Shaping a minibinder against dynein light chain Tctex-type 1

The target is dynein light chain Tctex-type 1, a small subunit of the cytoplasmic dynein motor. Its binding site runs along the edge of a beta sheet, taking in the sheet's face on one side and a helix on the other.

Target sequence: MDEFQTAEESSFVVDEISNIIKESIESAIGGNAYQHNKVNQWTTNVVEQTLSQLTKLGKPFKYIVTCVIMQKNGAGLHTASSCFWDNATDGSCTVRWENKTMYCIVSAFGLAI

Starting binder, 87 residues: DVDDIVAAFVFDILRQVRPLLDENDDGPPPVHVRVEVVVVDDDDDDDGGGARELGRATFDFVVPLSQVIPVLSRILSEALREALRAQ

Here is the predicted structure of the unmutated complex.
């Protein structure tokens, strides 16, 4: 009887992707207040860091990463995430991050060849 | 098929944005929104340093809070369709 490793691998991938996105956001913009002249660089840094970490997973996926930064008009709360990943064909993971002055919503979409 | 994929991706993004835009019809000041979409192909058997960028789109707009969802939906749908067509 050979060992199996199917369901555990799928669950692990979802957790990894969520953590990759969270860490990329924190690394690029954590601790900063909204600055209009920095937002372009911030979105690029978040996307590039997310893509760099996703490609390290070694999966043969095509990736689409979107990053939305929005200036806040009101009170803020805390970081939250929502992820769905189909281990057979396609997957997505979207993380909502916020601080006192801005929101950052990052989505990663994986398309299996 | 591409239309279904784009709709699903846009829906996932907007699910996270919509709760941030509670009960503001036309009252709050305009909000700045920056969007960047990047598509890469992770074909790591090729030389030249890993994933190859297939497309990139960036948008920067300032809109009333009530317009964020309509504008974002249109921009993301167009950008994602273009990015997927480039394959």

The binder's first strand pairs with the target's edge strand through backbone hydrogen bonds to target Y63, V65, C67, I69 and Q71. Its two helices lie on the sheet face, and its second strand sits near the target helix. All structures and binding effects described here are computed, and none has been measured in a laboratory.

Each step makes several swaps in the parent, the best binder so far. A variant replaces the parent only if it is predicted to bind better.

1. For L20I, P28N and D42R, predicted binding to the target is about steady. In the first helix, I20 keeps target M70 and Y103 but lets go of R96 and I105, while binder E23 gains a salt bridge to target R96. Loop residue R42 trades target T55, Y63 and a backbone bond to F61 for target P60, and binder N28 makes no lasting contact. Gains may offset losses, and the parent stays.

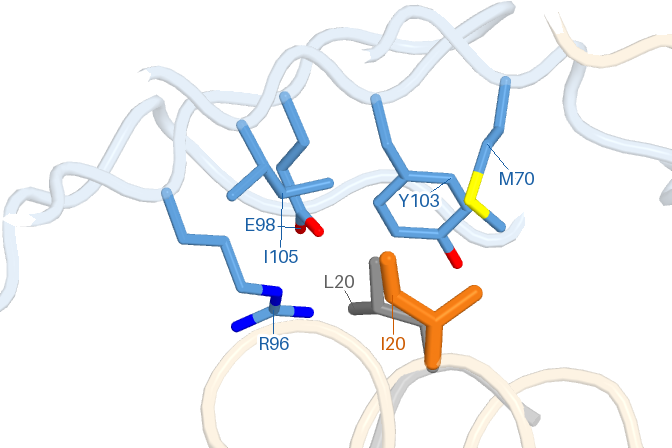
L20I near target M70, R96, Y103 and I105, with the old side chain gray, the new one orange and target residues blue. In every panel, a dashed line is a polar contact in that particular model; the description keeps to bonds found in a majority of the models.

2. In this model, E36L, R56K and L84K appear to leave the binder far worse at binding the target. The variant has no reliable placement, so only the old contacts offer clues. Binder E36 hydrogen-bonds to target T43 and T44, binder R56 pairs with target E48, and binder L84 rests on target I64 and L111. Leucine cannot make those side-chain bonds, and K84 would bring charge to a nonpolar patch. Either could contribute.

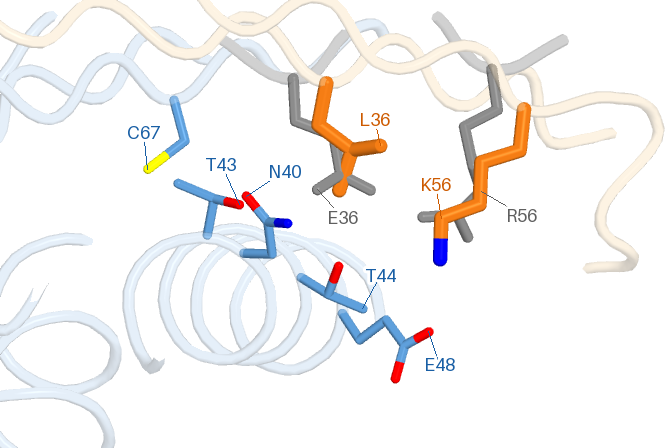
E36L and R56K, laid onto the parent's pose, beside target T43, T44 and E48.

3. With Q16H, V37N and V38I, the binder is predicted to hold the target far more loosely. Its bound position is uncertain. In the parent, Q16 touches target T94, while V37 and V38 on the pairing strand meet target T66 and target V47 and L51, respectively. Asparagine is polar and a poorer strand former than valine, making V37N a plausible cause, though it is not tested alone.

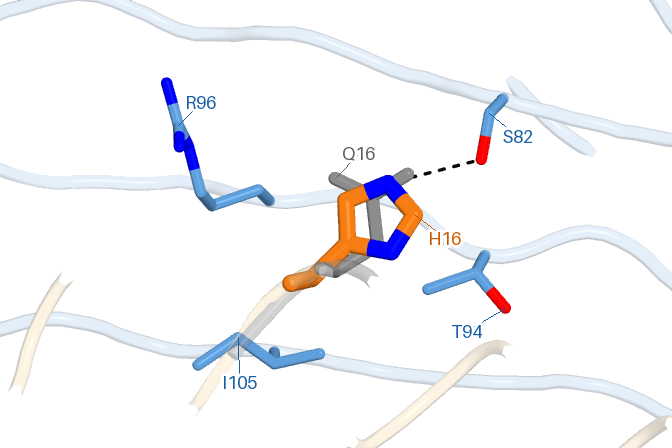
Q16H beside target S82, T94, R96 and I105.

4. For E36K and L72G, computed binding is much lower, and no dependable complex emerges. Lysine reverses the charge facing target T43 and T44 and cannot accept hydrogen bonds as glutamate does. Glycine removes the side chain lying on target V68 and may loosen the binder's second helix. The two effects cannot be separated here.

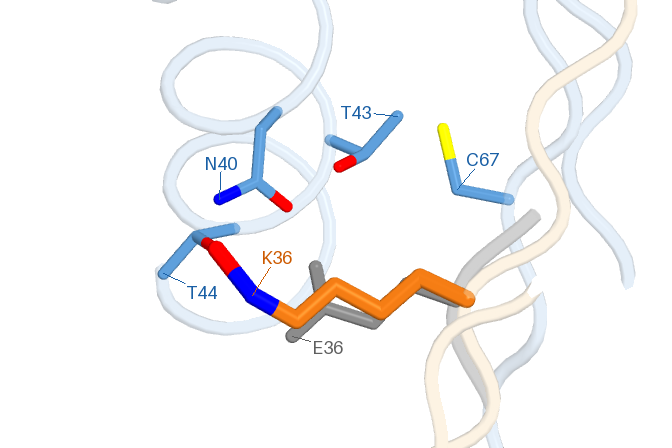
E36K beside target N40, T43, T44 and C67.

5. In this model, P29N, V40M and R56W appear to make a weaker binder. Its M40 retains target L51 and the backbone bond to Y63, but no longer packs against that tyrosine. Binder W56 lies on target T44 and E48 without the old salt bridge, and binder D42 slips off target T55 and Y63. These losses probably matter more than binder position 29, which only grazes target N73 either way.

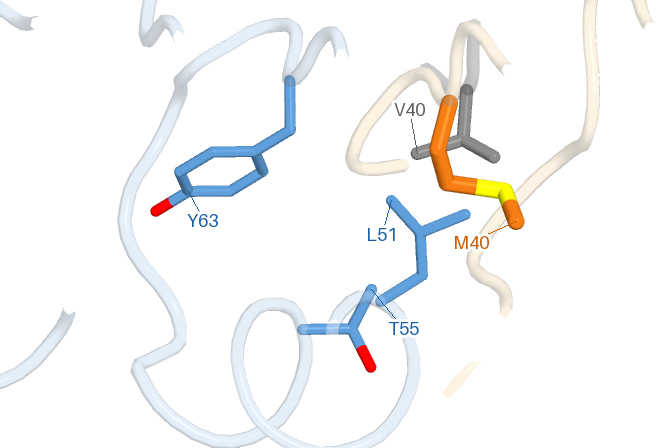
V40M beside target L51, T55 and Y63.

6. With R15F, L20I and R56Q, the binder is expected to bind more loosely. Its Q56 loses the salt bridge to target E48, its F15 finds no stable partner, and its I20 reaches only target R96 and Y103. Packing on target I64, T66 and V68 also thins. Since L20I comes with no net loss in step 1, suspicion leans toward the other swaps.

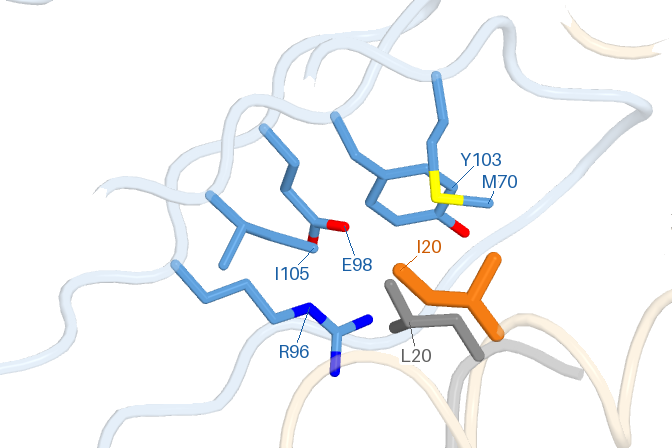
L20I beside target M70, R96, Y103 and I105.

7. For E36F and D42E, modelled binding is far lower. Binder E42 keeps the contacts of the aspartate it replaces. Binder F36 stays paired with target C67 and lies against target T43, T44 and V47, but the hydrogen bonds to both threonines vanish, as does the one from binder R34 to target T43. Nonpolar bulk seems a poor substitute for a carboxylate facing two hydroxyls.

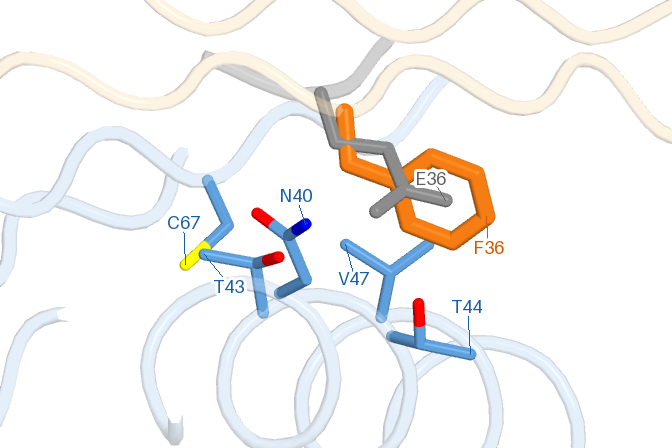
E36F beside target T43, T44, V47 and C67.

8. In this model, L20V and T58R appear to leave the binder better at binding the target. The smaller V20 still meets target R96 and Y103, and R58 on the second strand just reaches target T44, where threonine had no lasting contact. These small changes do not clearly explain the gain. Both swaps pass into the new parent.

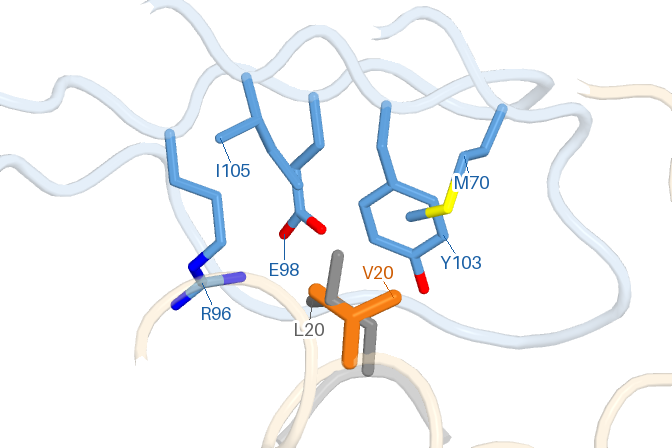
L20V beside target M70, R96, Y103 and I105.

9. With D12R and V39A, the binder is predicted to bind more tightly. In its first helix, R12 hydrogen-bonds to target S92, which the parent's aspartate only brushes, and binder Q16 gains target F84. Positive charge probably suits a position close to target D86. On the pairing strand, A39 gives up most of its contact with target I64, a loss that seems affordable. This variant becomes the parent.

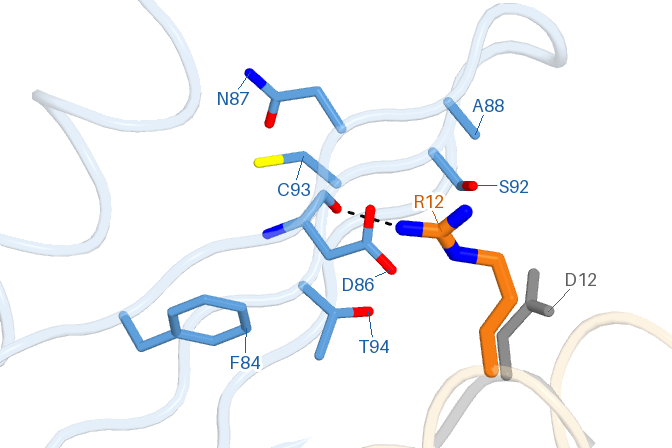
D12R beside target F84, D86, S92 and T94.

10. For H32L and A39L, predicted binding is much lower. Binder L32 leans on target Y34 and H36 but loses the backbone bond to target Q71 at one end of the strand pairing. Binder L39 restores contact with target I64, while binder V40 stops packing against target Y63. Fraying at the first site or crowding at the second could explain the drop.

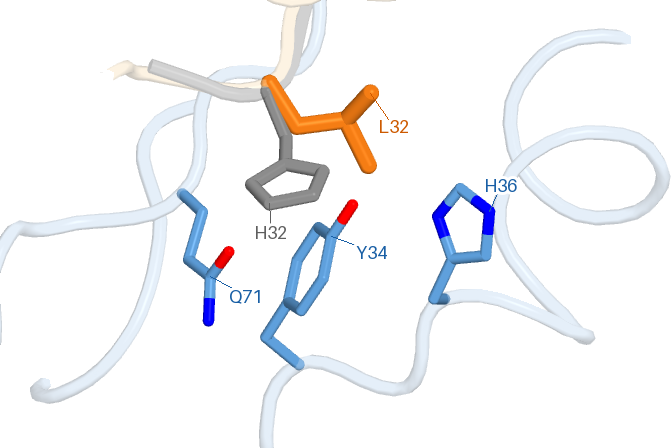
H32L beside target Y34, H36 and Q71.

11. In this model, F9R, D25S and L72V appear to weaken binding greatly, leaving no trustworthy bound arrangement. In the parent, F9 sits on target F109, D25 has no regular partner, and L72 lightly touches target V68. Putting a charge on the hydrophobic sheet face is the likeliest problem, although valine may also suit the binder's second helix less well than leucine.

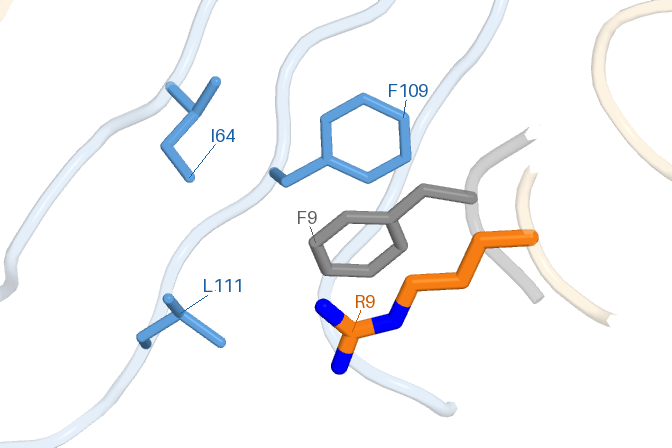
F9R, laid onto the parent's pose, beside target I64, F109 and L111.

12. With I13V and D60R, the binder is expected to bind far more loosely, and its new contacts cannot be assigned. The parent's I13 fits against target T66 and F109, so losing a methyl group could leave a gap. Its D60 only skims target H36 and N40, though reversing a charge can have wider effects. This step alone cannot divide the blame.

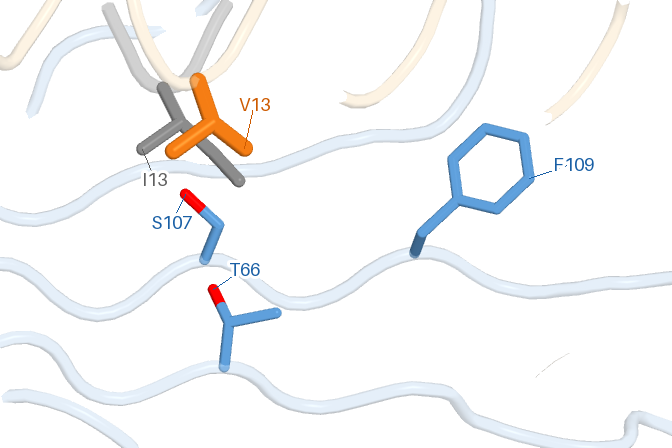
I13V beside target T66, S107 and F109.

13. For N24T, P29S and R34F, computed binding is essentially level. Binder F34 gives up arginine's hydrogen bonds to target N40 and T43, but keeps the backbone bond to target I69 and adds packing on target Y34 and H36. Binder R58 gains a hydrogen bond to target T44, while both swapped loop residues ease away from target N73. The arginine at binder position 34 looks replaceable, but the parent is unchanged.

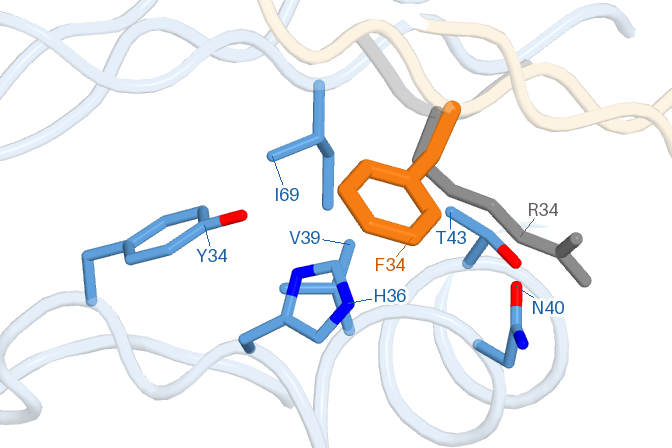
R34F beside target Y34, H36, V39, N40 and T43.

14. In this model, L84A and A86L appear to leave the binder no better or worse. Near its C terminus, A84 loses leucine's packing on target I64 and L111, while the backbone at binder positions 83, 84 and 86 hydrogen-bonds to target K62. The new bonds may compensate for the missing side chain. Neither swap is kept.

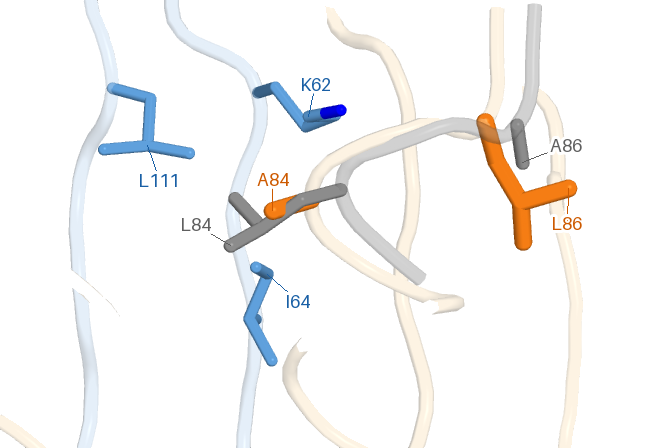
L84A and A86L beside target K62, I64 and L111.

15. With F9H and L72N, the predicted hold on the target is much looser, and the variant cannot be placed with confidence. Both swaps put polar groups where the parent offers hydrocarbon, at target F109 and near target V68. As in step 11, these binder positions change together, so the result suggests a need for large nonpolar residues without showing which position matters more.

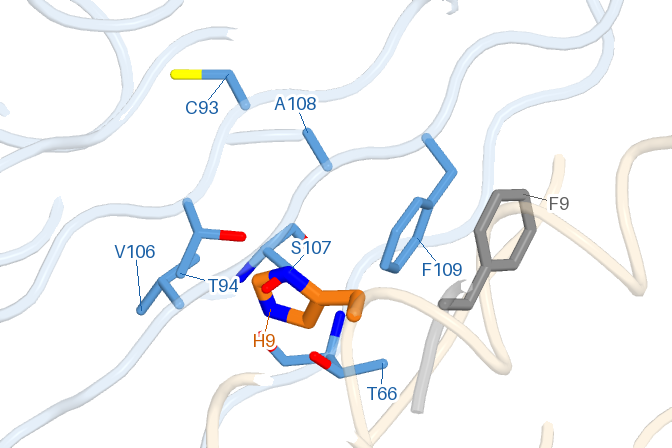
F9H beside target T66, T94, S107 and F109.

16. For R34A, V40L and D60R, modelled binding is higher. Binder A34 sheds the hydrogen bonds to target N40 and T43 but stays paired with target I69. Binder R60 now lies across target H36, V39 and N40 and bonds to the backbone of that histidine, and binder L40 keeps target L51. Removing one arginine may make room for the other, which would also fit step 12, where the binder carries both. All three swaps join the parent.

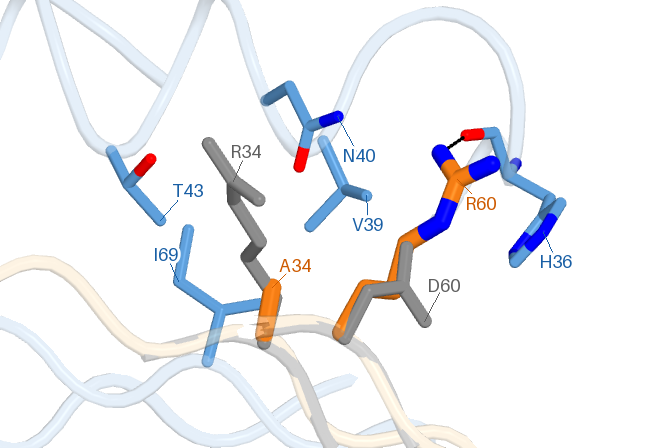
R34A and D60R beside target H36, V39, N40, T43 and I69.

17. In this model, R12M, R15L and L40N appear to leave the binder far worse at binding. The two helix swaps erase salt bridges to target D90 and D86, respectively, along with a hydrogen bond to target S92. Binder N40 bonds to the backbone of target Y63 but leaves target L51, and binder D42 loses target T55, F61 and Y63. Lost charge pairing and a loosened strand end may both contribute.

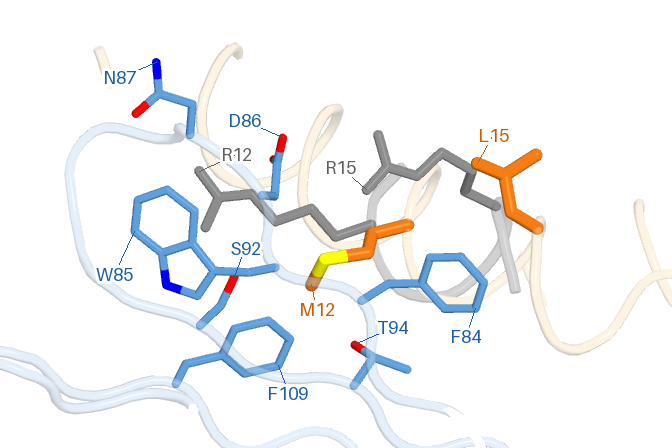
R12M and R15L beside target F84, D86 and S92.

The best design is the one from step 16. It carries D12R, L20V, R34A, V39A, V40L, T58R and D60R, has a confidently modelled interface, and is predicted to bind far better than the starting binder.

Final sequence: DVDDIVAAFVFRILRQVRPVLDENDDGPPPVHVAVEVVALDDDDDDDGGGARELGRARFRFVVPLSQVIPVLSRILSEALREALRAQ

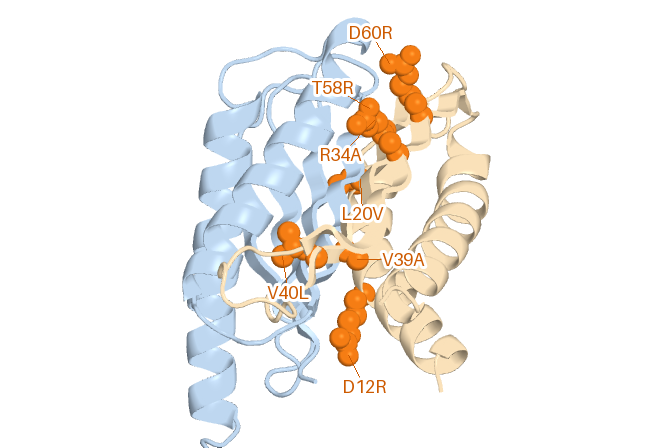
The whole final complex, with the target pale blue, the binder pale orange and side chains that differ from the start as orange spheres.

The predictions favor a binder that pairs along the whole sheet edge, from binder H32 at target Q71 to binder D42 at target F61. Because every step combines swaps, the preferences at single positions are inferences. On the binder's pairing strand, they point to glutamate at 36 for target T43 and T44, the original valines at 37 and 38, a small residue at 39, and valine or leucine at 40 for target L51.

On the sheet face, the favored binder keeps nonpolar F9 and I13 against target F109 and L72 against target V68, with valine sufficient at binder position 20. Arginines suit the polar rim: binder R12 and R15 meet target D90 and D86, binder R56 meets target E48, and binder R58 and R60 line the target helix, with a small residue at binder position 34 alongside. The binder's C terminus seems more forgiving. The changes to avoid are those that put polar groups on the hydrophobic contacts, replace binder E36 with a nonpolar or positive residue, remove the rim's salt bridges, or add bulk at the expense of backbone pairing.